# Side-chain replacements in a minibinder for a corrinoid adenosyltransferase

The target is a corrinoid adenosyltransferase from Bacillota.

Target sequence: MKIYTKTGDKGQTSLYDNSRIEKDSLRVESYGTIDELNSNLGFARNFVEDDGIVKILYDLQRDLFNVAGELATRDRKKFPERIHEGHVTNLEKIIDDYLEKIDKVGKFIIPGSNKASASLHVARTVCRRAERKILALRREEEVSEILIKYVNRLSDVLYTLARYLETELKYVEFQKPSK

Starting binder, the first reference: MKEKLTFEEFVEEYKEEIAEFLAMFIDQAETTLSLASREGDKKWFNEFTEELKENARLFAEAMYEDYLEQ

Folding the sequences together gives this model.
């Protein structure tokens, strides 16, 4: 069934154990939030003019089908395109490549100086929500530690890329509430 | 006159409310500290940590000033 996307992840996610999904709302929330993240990457990708980053985002979207498929499958061994350490290493390479190109600021920023950076910041926060949903699932069901690591590292990638694409940084200026 | 908490007592009494305010920045804070730690950039890590502490202090002071006016 899943090998059915035999050329990798041609945009399909299979549910290998449909008999239990209606009773496992944590599992549905996990892969549903990954689907939301994937949609947000697609949205962001349409604002990005840097061809290198466009390719990065597209490749991440393909990997997110594998993440969702693995989460949707109760017996994850039946899902052949599971996330592995190479996926995590690739994220770490992206971070290293782009982090050296941004200013390291010691202040909170107001996210998003343009549509590309703003949409990537939205994706970043959705990614962090997906991580929380996956961790909630992990408390009840077996979830791959590598997959969890991947999702954790992905939010760092999205922050780094969003920062790289900022045209102007705005900082949070803390003021007394006037009420 | 009724006794009002000192600032230190107020912070201890209301520490969860102060933490909830900072939660709106928690994603940026965790990401920034993670990246700074990964890079071994002690200057960046320390500068951001001091900013976090300062924001927490300023918010607590604003809450305390409002408390004193009640």
């Amino acid at each position: 069934m899943k090998i059915y996307t035999k050329t990798g992840d041609k945009g399909q996610t299979s549910l290998y154990d449909n008999s239990r999904i209606e009773k496992d709302s944590l599992r549905v929330e996990s892969y549903g939030t990954i689907d939301e993240l994937n949609s947000n990457l697609g949205f962001a990708r349409n604002f990005v003019e840097d061809d290198g980053i466009v390719k990065i985002l597209y490749d991440l979207q393909r990997d997110l089908f594998n993440v969702a498929g693995e989460l949707a499958t109760r017996d994850r061994k039946k899902f052949p395109e599971r996330i592995h350490e190479g996926h995590v290493t690739n994220l770490e390479k992206i971070i290293d490549d782009y982090l050296e190109k941004i200013d390291k600021v010691g202040k909170f920023i107001i996210p998003g100086s343009n549509k590309a950076s703003a949409s990537l910041h939205v994706a970043r926060t959705v990614c962090r929500r997906a991580e929380r949903k996956i961790l909630a699932l992990r408390r009840e069901e077996e979830v791959s530690e590598i997959l969890i690591k991947y999702v954790n590292r992905l939010s760092d990638v999205l922050y780094t890329l969003a920062r790289y694409l900022e045209t102007e940084l705005k900082y949070v200026e803390f003021q007394k509430p006037s009420k | 006159m009724k006794e009002k908490l000192t600032f230190e007592e107020f912070v201890e009494e209301y520490k969860e409310e102060i933490a909830e305010f900072l939660a709106m920045f928690i994603d940026q804070a965790e990401t920034t500290l993670s990246l700074a730690s990964r890079e071994g950039d002690k200057k960046w890590f320390n500068e951001f940590t001091e900013e976090l502490k300062e924001n927490a202090r300023l918010f607590a002071e604003a809450m305390y000033e409002d408390y004193l006016e009640q």

All structures here are computed rather than measured, as is every verdict on whether a replacement strengthens binding, weakens it or leaves it alone.

## 1. F25Q

F25, on the binder's first helix, lies against target F108 and V172. With glutamine there, the candidate is a poorer predicted binder. It cannot be placed reliably on the target, so its contacts are unknown, but losing the ring may leave this hydrophobic patch poorly covered.

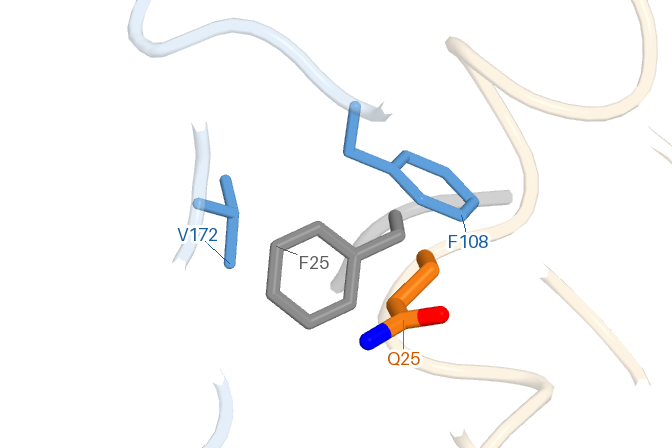
F25Q beside target F108 and V172, with the old side chain gray, the new one orange and target residues blue. Dashes in these pictures mark polar contacts in a single prediction; the text goes by what most predictions agree on, which may be fewer bonds.

## 2. N55F

N55, on the binder's second helix, touches target F174. Phenylalanine is predicted to stabilize the complex, and this candidate becomes the reference. The ring reaches target F108 and V172 as well as F174, and probably suits these nonpolar neighbors better than a small amide. Binder A29 and E65 lose their packing against target F108 and K176, respectively.

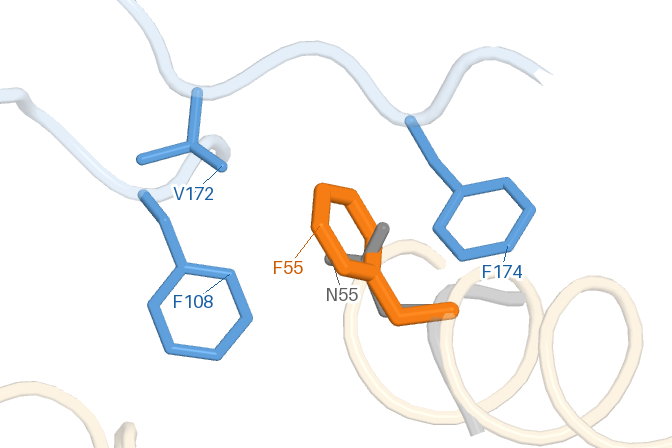
N55F with target F108, V172 and F174.

## 3. Q28V

Binder Q28, on the first helix, contacts target F108 and I109 and hydrogen-bonds to the I109 backbone. The calculation disfavors valine. V28 touches target F108 and Y159 but has no side-chain group for the hydrogen bond, a likely reason for the decline.

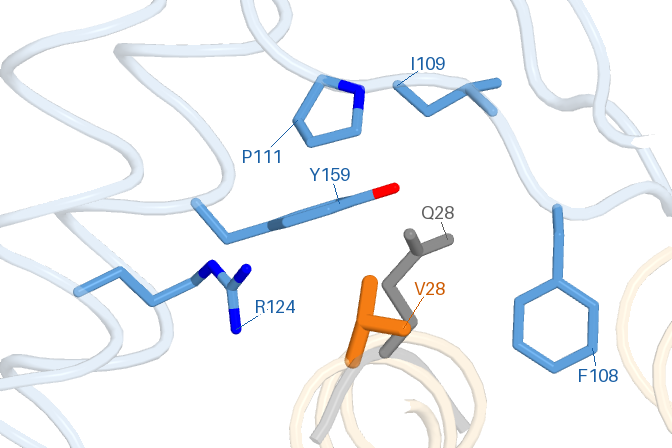
Q28V among target F108, I109, P111, R124 and Y159.

## 4. F25Q and F48I

Binder F25 covers target F108 and V172, while F48, on the second helix, rests along target G106, K107 and F108. The double replacement is predicted to bind better, and both changes enter the reference.

Q25 keeps contact with F108, whereas I48 only grazes the target loop. Binder T32 gains target Y159 and binder F55 gains target E173, while binder F21 leaves target F174. F25Q alone was disfavored before F55 arrived, so perhaps F55 now supplies the hydrophobic cover. Neither replacement can be credited separately.

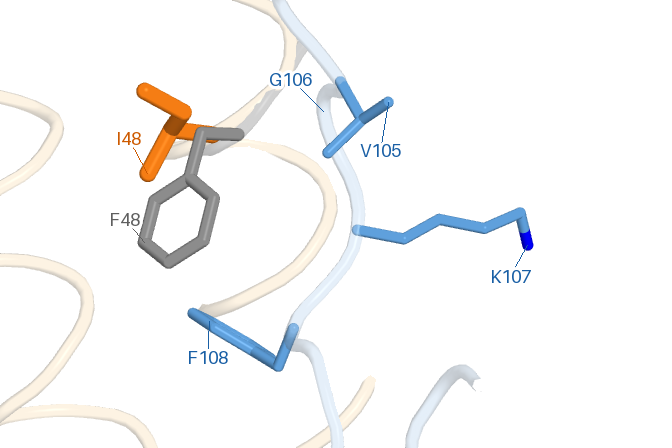
F48I beside target V105, G106, K107 and F108.

## 5. E30D

E30, on the binder's first helix, forms a salt bridge with target R128. Aspartate makes a far poorer predicted binder, with no dependable placement on the target. The charge is unchanged but the side chain is one carbon shorter, which suggests that reach matters for pairing with the arginine.

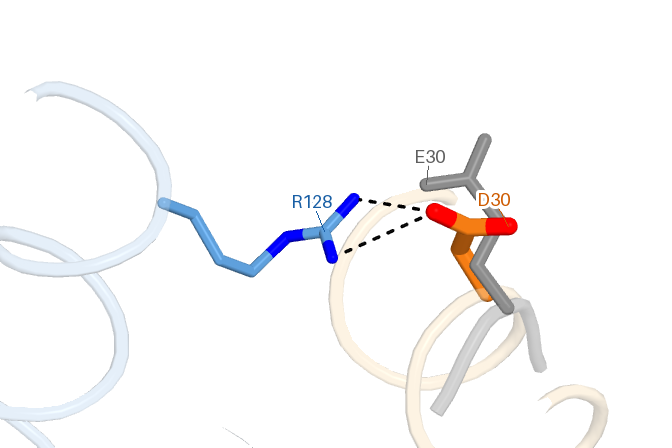
E30D with target R128.

## 6. L35H and E47L

On the binder's first helix, L35 nestles against target L99, D156 and Y159. On its second, E47 only brushes target K104 and G106. Together the replacements are predicted to destabilize the complex.

H35 keeps L99 and hydrogen-bonds to target D96 and E100, but gives up D156 and Y159; L47 remains peripheral. New hydrogen bonds, which compete with water, may not repay the lost leucine packing, although neither change is tested alone.

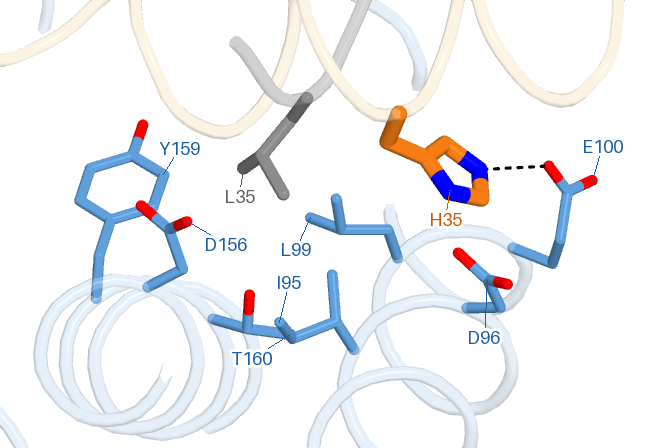
L35H among target I95, D96, L99, E100, D156, Y159 and T160.

## 7. D41N

D41 sits in a binder loop, just within reach of target K104. The calculation favors asparagine, which joins the reference. N41 makes equally little contact, but binder E39 gains a salt bridge with K104 and no longer sits close to the like-charged target D96. Removing a neighboring negative charge may free E39 to pair with the lysine.

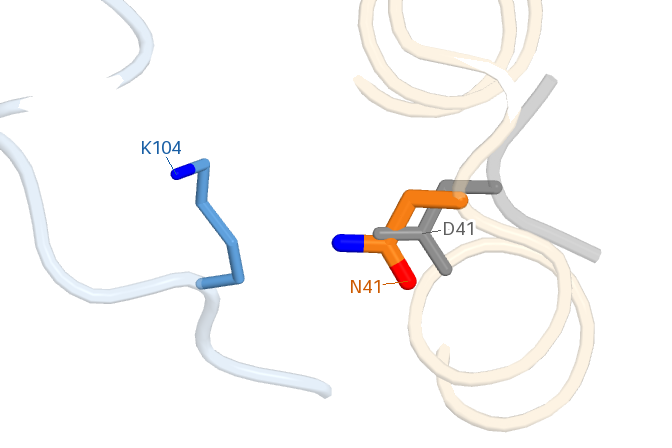
D41N near target K104.

## 8. Q28M

In the reference, binder Q28 touches target F108 and hydrogen-bonds to the backbone of target I109. The methionine candidate is predicted to bind worse. M28 retains only the F108 contact. Both a short and a long nonpolar side chain have now fallen short, pointing to the hydrogen bond as glutamine's likely advantage.

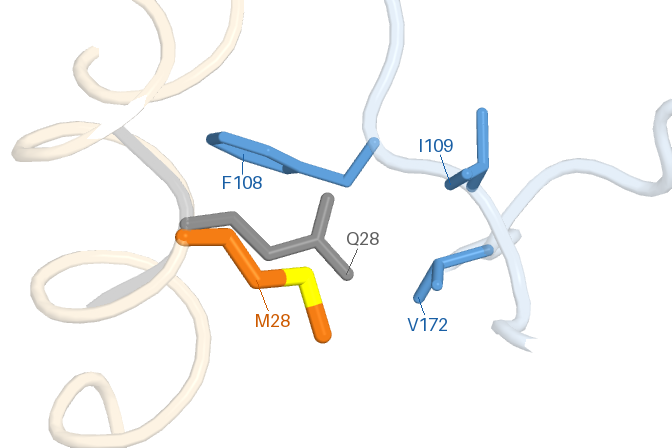
Q28M with target F108, I109 and V172.

## 9. Q25M

Binder Q25 leans on target F108. Methionine leaves predicted binding essentially unchanged, so the reference keeps glutamine. M25 touches the same residue, suggesting that with F55 and I48 in the binder, this position accepts either a polar or a nonpolar flexible side chain.

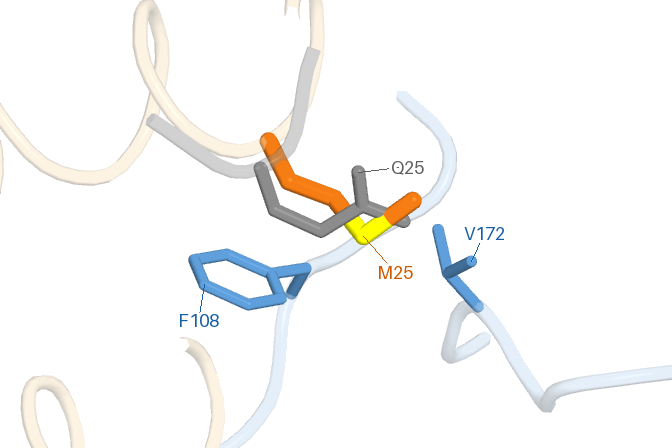
Q25M beside target F108 and V172.

## 10. E51D

E51, on the binder's second helix, lies along target K107 and F108. Aspartate is predicted to destabilize the complex severely. D51 still touches both residues, so the contacts do not explain the result. Aspartate's weaker tendency to form a helix is one possible contributor.

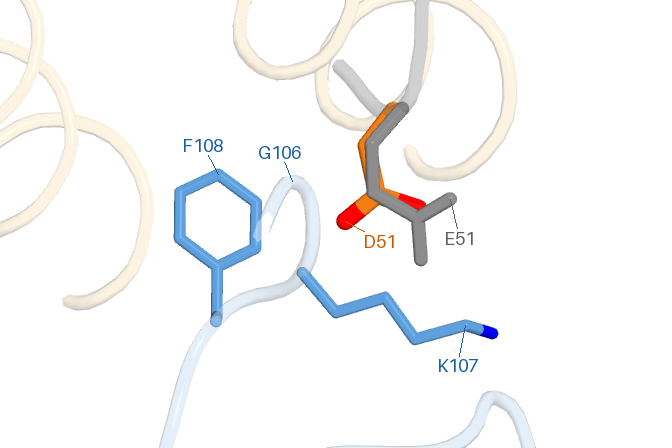
E51D with target G106, K107 and F108.

## 11. W44S

W44, on the binder's second helix, presses against target L99 and K104 and hydrogen-bonds to the backbone of target V105. The calculation strongly disfavors serine, and no trustworthy bound arrangement emerges. Tryptophan combines a broad nonpolar face with a hydrogen-bond donor, and serine is probably too small to fill either role here.

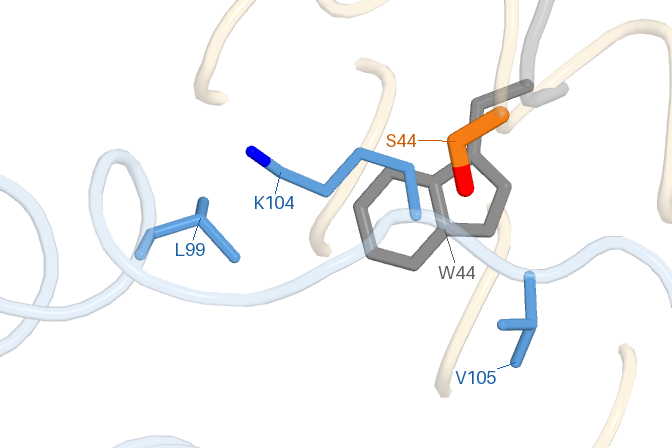
W44S laid onto the earlier design's pose, with target L99, K104 and V105.

## 12. F21E

F21, on the binder's first helix, has no consistent contact with the target in the reference. The glutamate candidate is a better predicted binder and becomes the reference. E21 only skims target P177, too little to account for the gain. A charged side chain may simply suit this position better than a hydrophobic ring with no target partner.

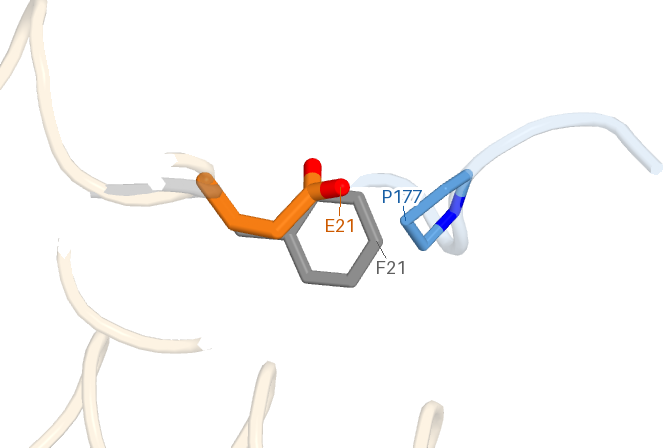
F21E near target P177.

## 13. T31D and L35Y

T31 and L35, a turn apart on the binder's first helix, both touch target Y159, and L35 also meets target L99 and D156. This candidate is predicted to bind far worse, and its position on the target is uncertain. Aspartate might be repelled by D156, or tyrosine might be too bulky for the leucine's space, but their effects cannot be separated.

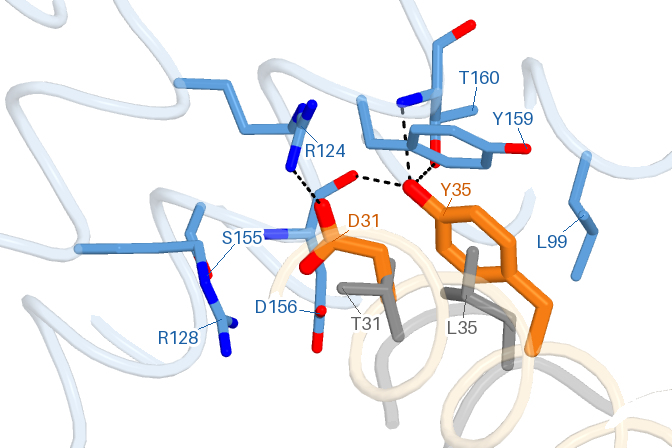
L35Y and T31D among target L99, R124, R128, S155, D156, Y159 and T160.

## 14. E51Y

Binder E51, alongside target K107 and F108, is this time replaced by tyrosine. The result is a much poorer predicted binder. Y51 keeps both contacts, adds target G106 and hydrogen-bonds to the backbone of target V172, so the contacts again offer no explanation. Losing a negative charge near K107 could matter, but charge cannot be the whole story, since aspartate also fares badly.

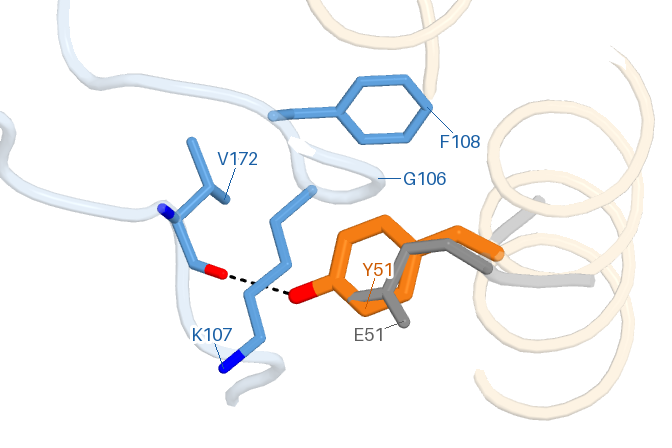
E51Y with target G106, K107, F108 and V172.

## 15. T32I

T32, on the binder's first helix, contacts target Y159. With isoleucine the candidate is predicted to bind about as well as the reference, which keeps threonine. I32 also touches Y159, and binder A29 and I48 gain target contacts without evident benefit. Both side chains are beta-branched and may present a similar shape to the tyrosine.

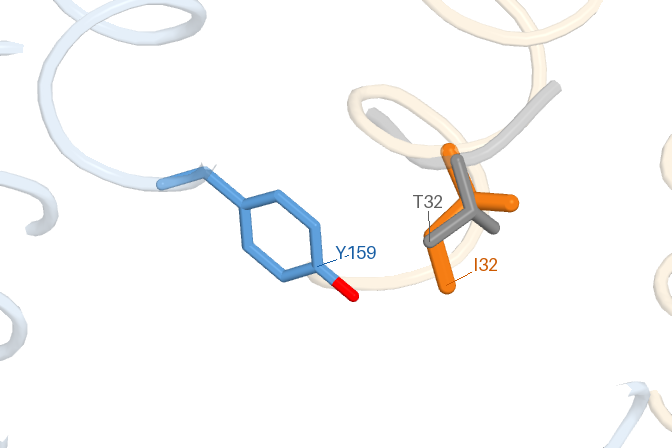
T32I beside target Y159.

## The best design and what the target wants

Candidate 12 is the best overall. It carries F21E, F25Q, D41N, F48I and N55F, and is predicted to bind far better than the starting binder.

Final sequence: MKEKLTFEEFVEEYKEEIAEELAMQIDQAETTLSLASREGNKKWFNEITEELKEFARLFAEAMYEDYLEQ

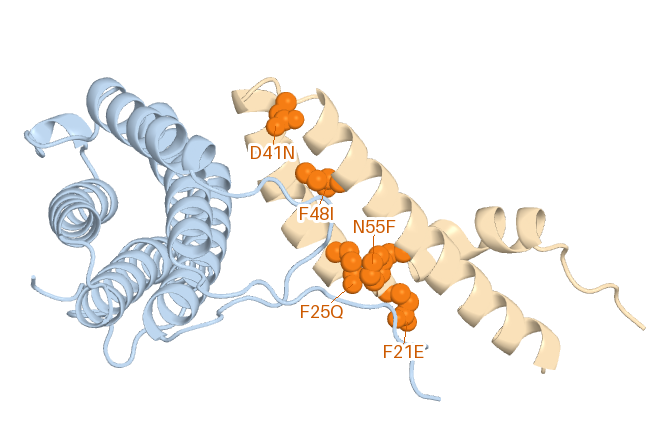
The whole final complex, with the target pale blue, the binder pale orange and side chains that differ from the start as orange spheres.

The predictions favor nonpolar cover for two target surfaces. The loop patch around target F108, V172 and F174 suits an aromatic ring at binder position 55, supported by binder L52, L58 and F59. The helical surface around target L99 and Y159 is met by binder T31, T32, L35 and W44, with the clearest single-position evidence for the large tryptophan.

They also favor well-placed polar groups. Binder Q28 and W44 hydrogen-bond to the target backbone at I109 and V105, and glutamate is preferred at binder position 30, facing target R128, and at 51, beside target K107. Further modelled salt bridges join binder D27 to target R124 and R128, and binder R38, E39 and E65 to target D96, K104 and K176, respectively. At the binder's margins, E21 and a neutral N41 are favored, while positions 25 and 32 allow some variation.

The predictions argue against nonpolar side chains at binder position 28, shrinking W44, shortening E30 or E51, and tyrosine at 51. They also disfavor both paired changes that put a polar ring in place of L35. Extra contacts alone do not guarantee a better predicted binder.